Substitutions in a nanobody designed against a Leptospira SCP-2 sterol transfer family protein

Target, an SCP-2 sterol transfer family protein from Leptospira: MEADNMINSTILECLTLFQEKVNENPRMKTLLKNWNPIILVESNDLNDKYFLTIKDTRIVDIQNNYSEDINHLIHLRANSENIVSVFSGKLNPANAFLNGTLEVFAQEKDQIKLDAISLVLWGI

Starting nanobody, numbered sequentially along the chain: EVQLVESGGGVVQPGGSLRLSCVASRIDFSSYQFAWYRQTPGNQRDWLATITSQDLTVYADSVKGRFTVSRDNAKNTVYLQMNSLRPEDTALYYCRDTNLGYWGQGTLVTVSS

The predicted pose of the binder on its target:
């Protein structure tokens, strides 16, 4: 545990920068209003799992431990390179979903919200 | 209602060390993520480090290997250990509770020869 606090994982670092970008953007107060999912980001090549907690128009925590009884789960799965590209704004998430490079297990309304977040942050 | 109070700032010489503290009140501290930022006059706040509720840590490239973030849930306190300080580290340092987004008042660090 303590040995890892001096070495960032590539996915965790990317998600933390994404978190900062979301949390600093004032348009998120409207976009994320009353939307409180847990987003599971899973790398299928590294077998890493990260849970993003969205609450009160912010990403409030990033966890790597298994969480039970998630009422509103959105699950995103890809290899680590594509995860980093999506969450850094280099890969359009809707296109990645359509061509199979990003798996999205979510209701349609949640997918629309995820696409809107990408549009607001990066224009894609 | 939520209050974050930074302390531990001061004047040090280049190469010196300081330990900043951020004491949080009126929150469920152990469940919250915290981050450290700094700001120089005329510039936006720069993110430095994050510690999650599960003690995962992430650092900005500018401070990797020199700064260490930690937390003590029993004391509702987040720490920033700053080593090998440089003049460009001179700034007002803030902690932030990521859950509710509150900022502290900041603590000034001056690194000067």
């Amino acid at each position: 545990m303590e040995a890892d606090n001096m070495i960032n994982s590539t996915i965790l670092e990317c998600l933390t920068l994404f978190q900062e970008k979301v949390n600093e953007n004032p348009r998120m107060k409207t976009l994320l209003k009353n939307w409180n999912p847990i987003i599971l980001v899973e790398s299928n090549d590294l077998n890493d799992k990260y849970f993003l907690t969205i609450k009160d128009t912010r990403i409030v925590d990033i966890q790597n431990n298994y969480s039970e009884d998630i009422n509103h789960l959105i699950h995103l799965r890809a290899n680590s390179e594509n995860i980093v590209s999506v969450f850094s704004g280099k890969l359009n998430p809707a296109n990645a979903f359509l061509n199979g490079t990003l798996e999205v297990f979510a209701q349609e309304k949640d997918q629309i919200k995820l696409d809107a977040i990408s549009l607001v942050l990066w224009g894609i | 209602e939520v209050q974050l109070v930074e302390s531990g700032g001061g004047v040090v010489q280049p190469g010196g060390s300081l330990r900043l503290s951020c004491v949080a009140s009126r929150i469920d501290f152990s469940s919250y993520q915290f981050a450290w930022y700094r700001q120089t006059p005329g510039n936006q706040r720069d993110w430095l480090a994050t510690i999650t509720s599960q003690d995962l840590t992430v650092y900005a490239d500018s401070v990797k290997g020199r700064f260490t973030v930690s937390r003590d849930n029993a004391k509702n306190t987040v720490y920033l250990q700053m080593n090998s300080l440089r003049p460009e580290d001179t700034a007002l340092y803030y902690c932030r509770d990521t859950n509710l987004g509150y900022w502290g008042q900041g603590t000034l660090v001056t690194v000067s020869s």

Every structure and effect on binding described here came from computation rather than experiment.

1. The predicted outcome of p.Ser53Asp/p.Leu100Tyr was a large loss of binding relative to the starting design. Binder Ser53, in CDR2, had hydrogen-bonded to target Asp61 through both backbone and side chain, while Leu100, in CDR3, only grazed target Arg58. The variant could not be placed reliably on the target. An aspartate facing Asp61 would be expected to repel it, although the tyrosine may also have contributed.

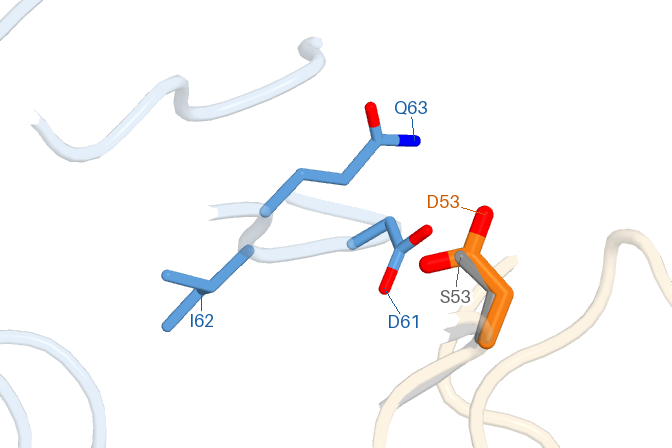
The p.Ser53Asp substitution, overlaid on the earlier pose near target Asp61, Ile62 and Gln63, with the old side chain gray, the new one orange and target residues blue. Dashes in these pictures mark polar contacts in a single prediction; only those that persist from model to model count as bonds in the text.

2. According to the prediction, p.Gln33Arg/p.Thr57Asn/p.Leu100Trp bound far worse than the starting design. Gln33, in CDR1, had hydrogen-bonded to target Gln19 and the backbone of target Ile62, and Thr57, in CDR2, to the backbone of target Asn5. No dependable pose emerged. Arginine is longer than glutamine and its side chain cannot accept hydrogen bonds, but three simultaneous substitutions left the cause open.

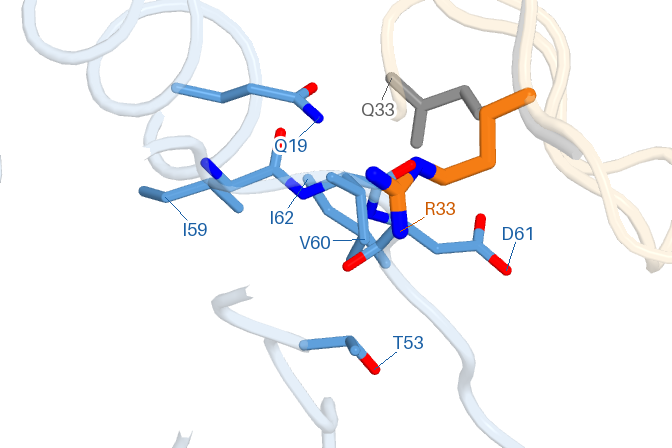
The p.Gln33Arg substitution, overlaid on the earlier pose near target Gln19, Asp61 and Ile62.

3. The p.Thr52Trp/p.Leu56Tyr/p.Arg96Ser change was predicted to hurt binding severely. In CDR2, Thr52 had rested against target Ile62, and Leu56 against target Leu12, Gln63 and Asn64; Arg96, in CDR3, had no persistent contact. The variant's position on the target was uncertain. Two large aromatic side chains may have crowded the CDR2 contact, though neither was tested alone.

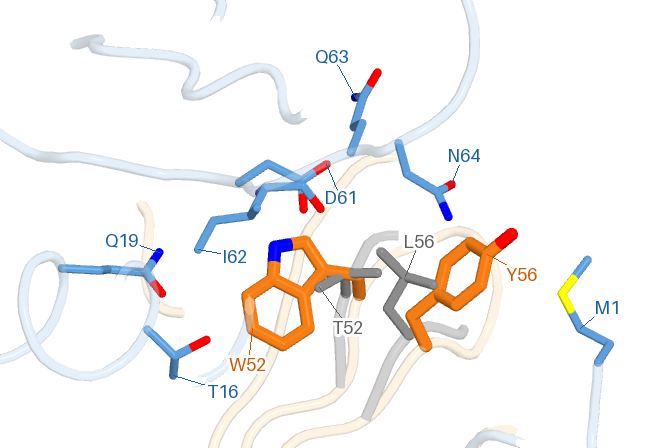
The p.Thr52Trp and p.Leu56Tyr substitutions, overlaid on the earlier pose near target Thr16, Ile62, Gln63 and Asn64.

4. For p.Gln33Met, the prediction was a large loss of affinity, with no reliable pose. Methionine is similar in size to glutamine but lacks the amide that had linked target Gln19, in a helix, to target Ile62, in a strand. This single substitution suggested that the site needed hydrogen bonding as well as a side chain to fill it.

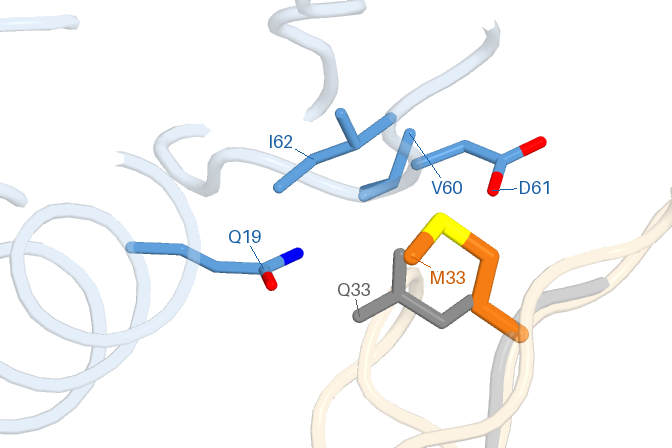
The p.Gln33Met substitution, overlaid on the earlier pose near target Gln19, Val60, Asp61 and Ile62.

5. The computed outcome of p.Ser53Asn/p.Asn99Ser was a steep fall in binding. Ser53 had been paired with target Asp61, and Asn99, in CDR3, had lain against target Val60. Both replacements were polar, yet no trustworthy complex was obtained. The longer asparagine may have spoiled the geometry at Asp61, but the two effects could not be separated.

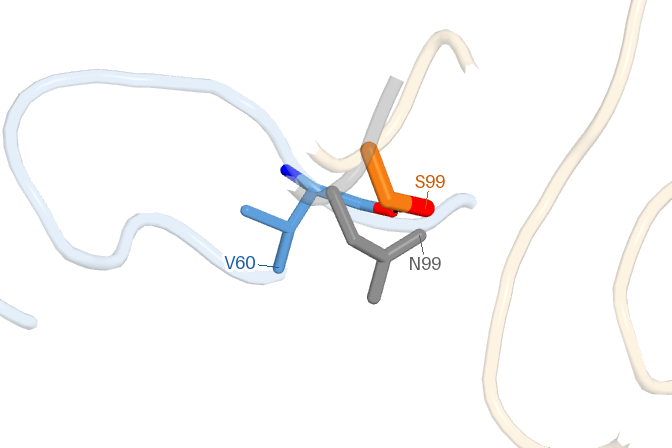
The p.Asn99Ser substitution beside target Val60.

6. In the model, p.Ser53Asn/p.Gly101Tyr bound much more weakly than the starting design and had no well-defined pose. Gly101, in CDR3, had made only glancing contact with target Arg58, but replacing a glycine can restrict a loop's shape. Every variant that altered Ser53 had now fared badly, suggesting that its small hydroxyl side chain suited target Asp61, although each carried a second substitution.

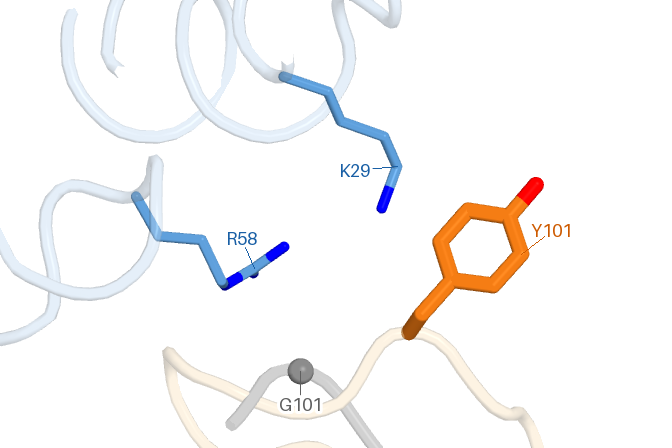
The p.Gly101Tyr substitution, overlaid on the earlier pose near target Lys29 and Arg58.

7. The p.Thr98Asp/p.Asn99Ile change greatly impaired predicted binding. In CDR3, the backbone of Thr98 had hydrogen-bonded to target Arg58, and Asn99 had touched target Val60. Aspartate near arginine and isoleucine near valine might seem good matches, yet the variant found no convincing pose. The new side chains may have disturbed the loop conformation that presented the backbone to the target.

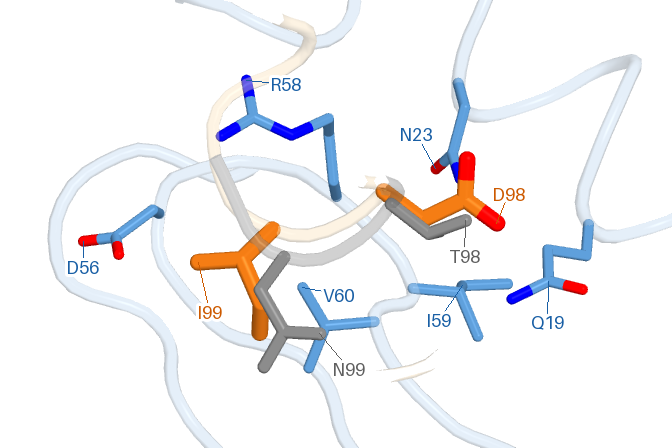
The p.Thr98Asp and p.Asn99Ile substitutions near target Arg58, Ile59 and Val60.

8. For p.Val58Met/p.Thr98Ser/p.Gly101Val, a large drop in affinity was computed. Binder Val58, in CDR2, had sat against Leu12, Glu13 and Thr16 of a target helix, while Thr98 and Gly101 lay by target Arg58. The complex could not be modelled with confidence. A longer side chain against the helix or an altered CDR3 shape could each have been responsible.

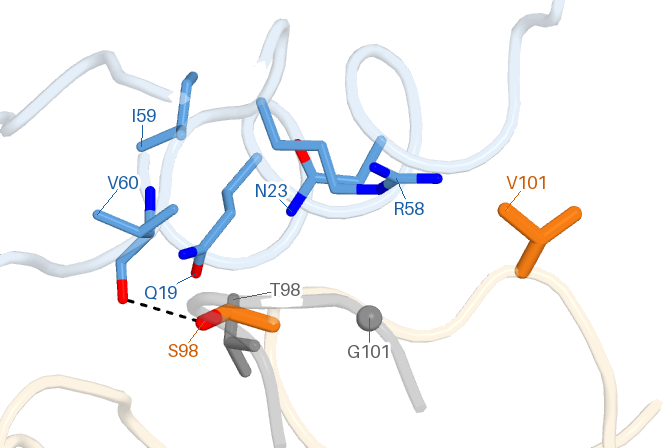
The p.Thr98Ser and p.Gly101Val substitutions near target Arg58, Ile59 and Val60.

9. The predicted outcome of p.Thr98Arg was a major loss, with no credible pose. Although the hydrogen bond from Thr98 to target Arg58 used the binder's backbone, the side chain evidently mattered. Arginine probably brought too much bulk to this site, along with a positive charge close to that of target Arg58.

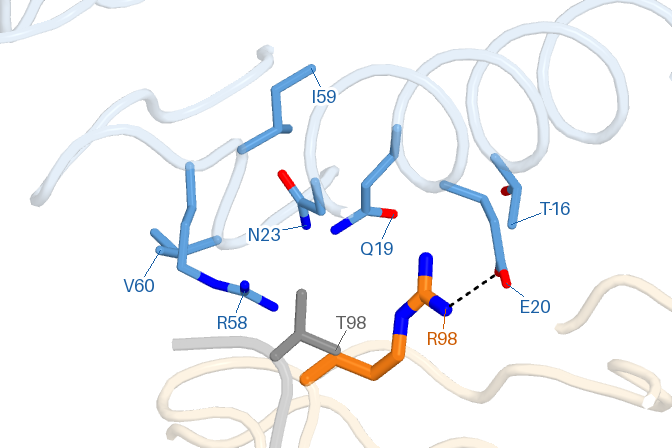
The p.Thr98Arg substitution near target Gln19, Asn23, Arg58 and Val60.

10. According to the prediction, p.Thr52Val bound far worse than the starting design and lacked a reliable pose. Valine has nearly the shape of threonine, with a methyl in place of the hydroxyl, so it might have been expected to preserve the packing on target Ile62. That contact did not explain the loss, which suggested a need for a polar group at position 52.

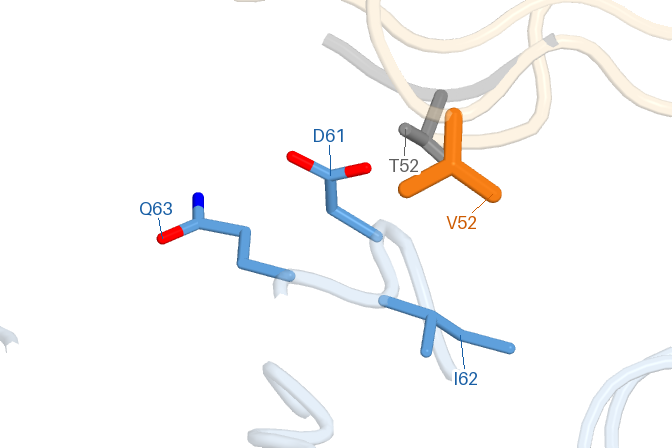
The p.Thr52Val substitution, overlaid on the earlier pose near target Asp61, Ile62 and Gln63.

11. The p.Leu100Ser change was predicted to help binding greatly, and the variant became the best design so far. Like the leucine, the serine only grazed target Arg58, but nearby binder Thr98 gained a hydrogen bond to the backbone of target Val60. The benefit thus appeared indirect: a small polar residue may have let CDR3 settle more closely along the target strand.

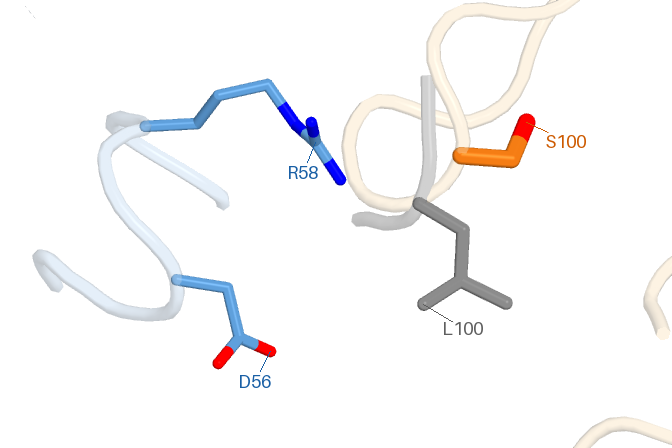
The p.Leu100Ser substitution near target Asp56 and Arg58.

12. For p.Thr98Ser/p.Asn99Ser/p.Ser100Leu, the prediction was a large loss of affinity against the best design so far. Ser98 kept the threonine's contacts with target Arg58 and Val60. Ser99, however, only brushed these residues, whereas Asn99 had made a backbone hydrogen bond to Arg58 and packed on Val60. Leu100 still only grazed Arg58, but its return undid the previous beneficial substitution and probably explained part of the loss.

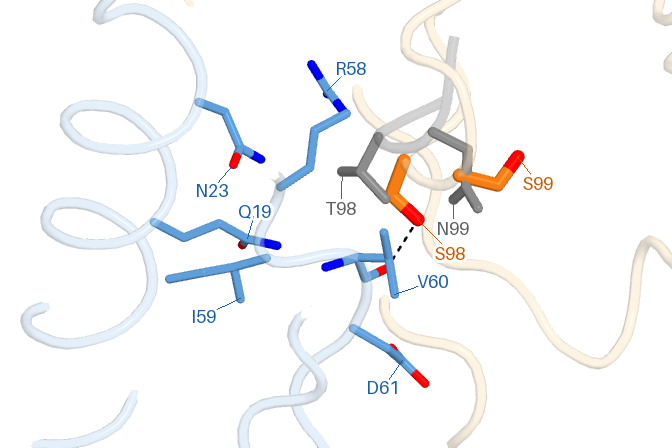
The p.Thr98Ser and p.Asn99Ser substitutions near target Arg58, Ile59 and Val60.

13. The computed outcome of p.Thr52Met/p.Leu56Gln/p.Gly101Ser was a sharp decline in binding, without a dependable pose. In the best design so far, Thr52 both packed on target Ile62 and hydrogen-bonded to its backbone, a bond that methionine could not be expected to replace. This fitted a polar requirement at position 52, but Leu56, against target Leu12, Gln63 and Asn64, and Gly101, beside target Arg58, had changed too.

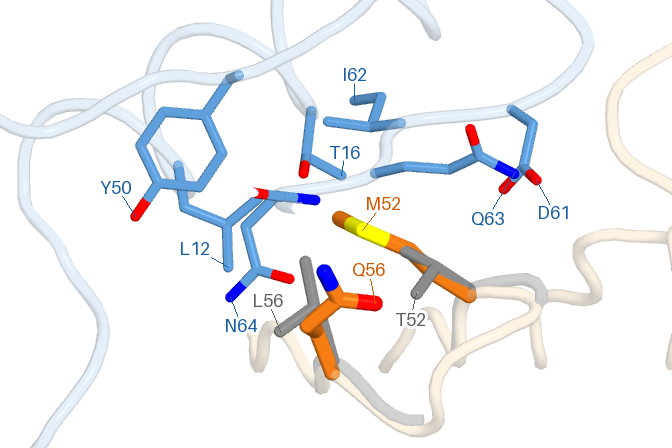
The p.Leu56Gln and p.Thr52Met substitutions, overlaid on the earlier pose near target Leu12, Thr16, Ile62 and Asn64.

14. In the model, p.Leu56Pro/p.Val58Lys/p.Asn99Lys bound much worse than the best design so far and could not be positioned reliably. Proline constrained the CDR2 backbone, and one lysine replaced the compact valine that had packed on target Asn8, Leu12, Glu13 and Thr16. The other put positive charge where Asn99 had met target Arg58 and Val60. Any of these could have been disruptive.

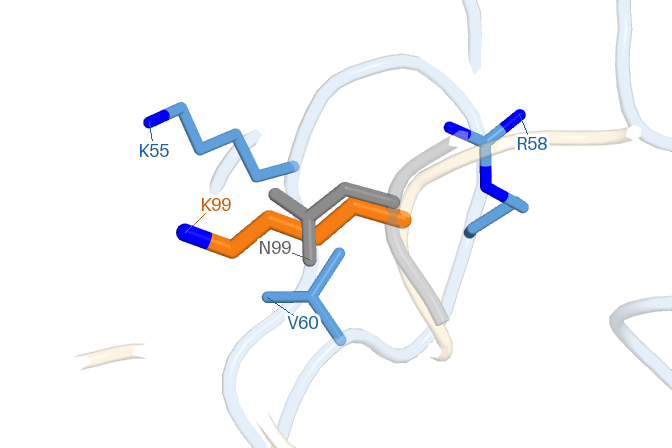
The p.Asn99Lys substitution, overlaid on the earlier pose near target Lys55, Arg58 and Val60.

15. The p.Gln33Arg/p.Val58Gln/p.Thr98Asp change severely weakened predicted binding and left the pose unresolved. It altered three contact regions at once: Gln33 at target Gln19, Asp61 and Ile62, binder Val58 at the target helix, and Thr98 at target Arg58 and Val60. Single substitutions had already suggested that positions 33 and 98 were sensitive, but no one change could be blamed here.

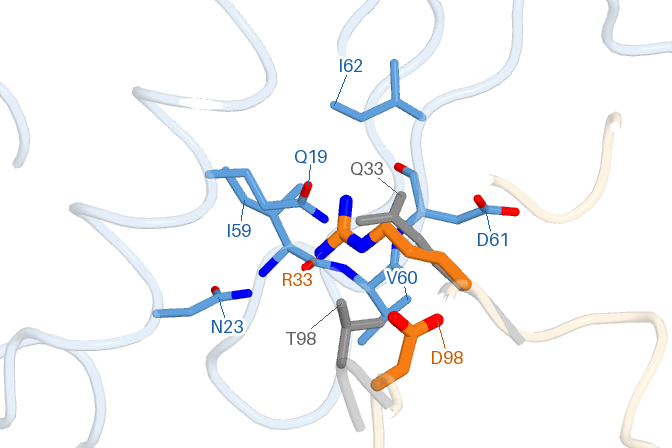
The p.Thr98Asp and p.Gln33Arg substitutions, overlaid on the earlier pose near target Gln19, Val60, Asp61 and Ile62.

16. For p.Thr52His/p.Leu56Asn, a gain of affinity was predicted, and this became the best design so far. His52 gave up the threonine's hydrogen bond to target Ile62 but still packed there, and it also packed on and hydrogen-bonded to target Thr16. Asn56 touched only target Leu12, losing Gln63 and Asn64, while binder Gln33 lost its contacts with target Asp61 and Ile62. A polar ring spanning helix and strand may have outweighed these losses, though neither substitution was tested alone.

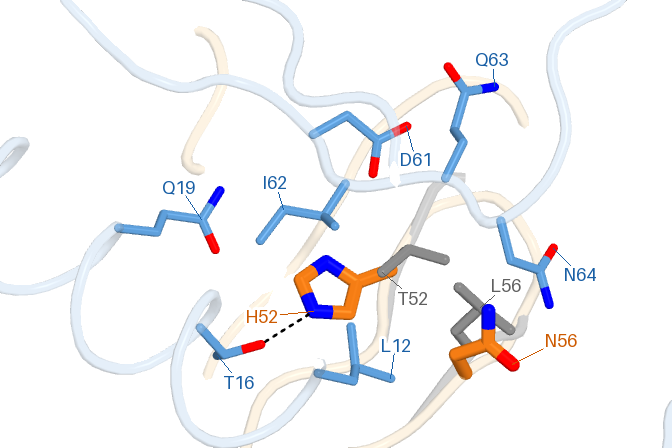
The p.Thr52His and p.Leu56Asn substitutions near target Leu12, Thr16, Ile62, Gln63 and Asn64.

17. The predicted outcome of p.Asn56Leu/p.Ser100Tyr was a large loss relative to the best design so far. Leu56 regained target Gln63 and Asn64, Tyr100 packed on target Arg58, and binder Gln33 again touched target Asp61. However, Gln33 lost its hydrogen bond to target Gln19, and binder Gln54, in CDR2, lost its packing on target Gln63 and its bond to the Asn64 backbone. The added packing apparently did not compensate for these losses.

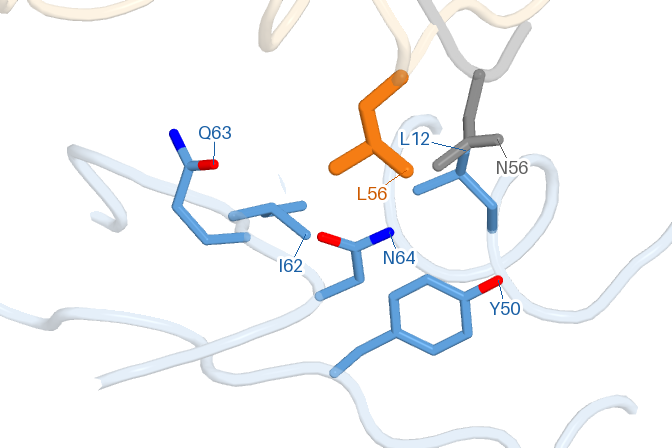
The p.Asn56Leu substitution near target Leu12, Ile62, Gln63 and Asn64.

18. According to the prediction, p.Tyr32His/p.Asp55Gly/p.Asn99Ser bound better than the best design so far, which it replaced. Neither position 32, in CDR1, nor 55, in CDR2, made lasting target contact before or after. Ser99 kept the backbone hydrogen bond to target Arg58 and exchanged packing on target Val60 for a bond to its backbone. Binder Gln33 and Thr98 gained packing on target Asp61 and Val60, respectively, although binder Arg96 came near the like-charged Arg58. Ser99 had also appeared in two poorer variants, both with Leu100, so any benefit from it probably depended on context.

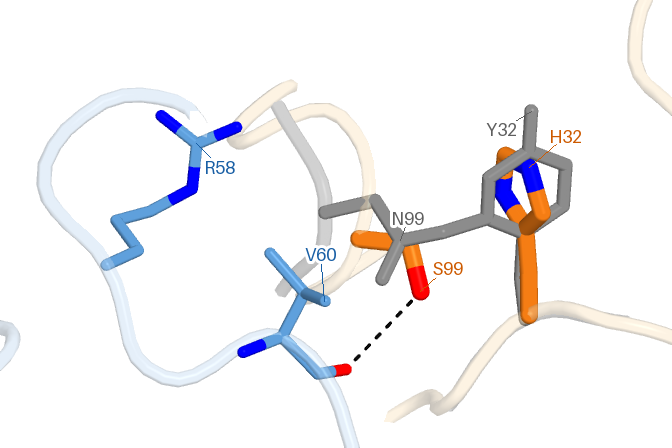
The p.Asn99Ser and p.Tyr32His substitutions, shown with target Arg58 and Val60.

The best design overall was variant 18, which carried p.Tyr32His/p.Thr52His/p.Asp55Gly/p.Leu56Asn/p.Asn99Ser/p.Leu100Ser. It had a confidently modelled interface and was predicted to bind far better than the starting nanobody.

Final sequence: EVQLVESGGGVVQPGGSLRLSCVASRIDFSSHQFAWYRQTPGNQRDWLATIHSQGNTVYADSVKGRFTVSRDNAKNTVYLQMNSLRPEDTALYYCRDTSSGYWGQGTLVTVSS

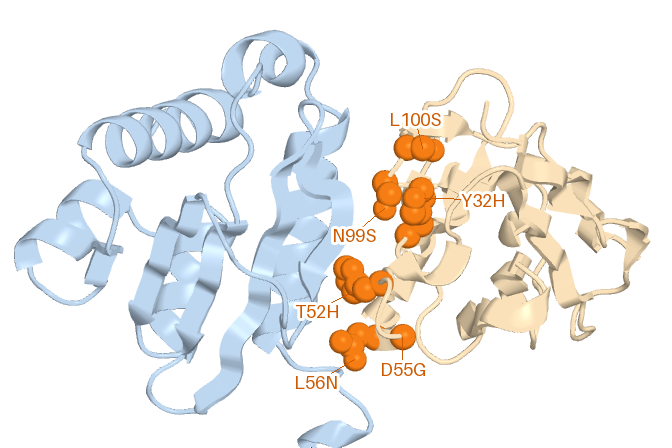
The whole final complex, with the target pale blue, the binder pale orange and side chains that differ from the start as orange spheres.

The predictions favored a binder that spanned the target's helix from Leu12 to Glu20 and its strand from Arg58 to Gln63. Along the strand, they favored hydrogen bonding by small polar residues: binder Ser53 at target Asp61, and Thr98, Ser99 and Ser100 at target Arg58 and Val60, largely through backbone groups. Between helix and strand, they favored an amide at binder position 33 for target Gln19, and a polar side chain at 52, with histidine reaching both target Thr16 and Ile62. Binder Gln54 bonded to target Asn64 and Asn65 in the loop beyond.

Against the helix, the best design used compact binder Val58 and Asn56 at target Leu12. Framework residues, never varied, supplied the rest: Tyr37 and Trp47 at target Glu20, Thr50 at target Thr16, and Lys64 in a salt bridge with target Glu13.

The clearest things to avoid, each shown by a single substitution, were methionine at 33, valine at 52, arginine at 98 and leucine at 100. Combined substitutions argued more tentatively against replacing Ser53, Val58 or Gly101 and against aromatic residues at 100. Overall, the predictions favored well-placed hydrogen bonds over added hydrophobic bulk.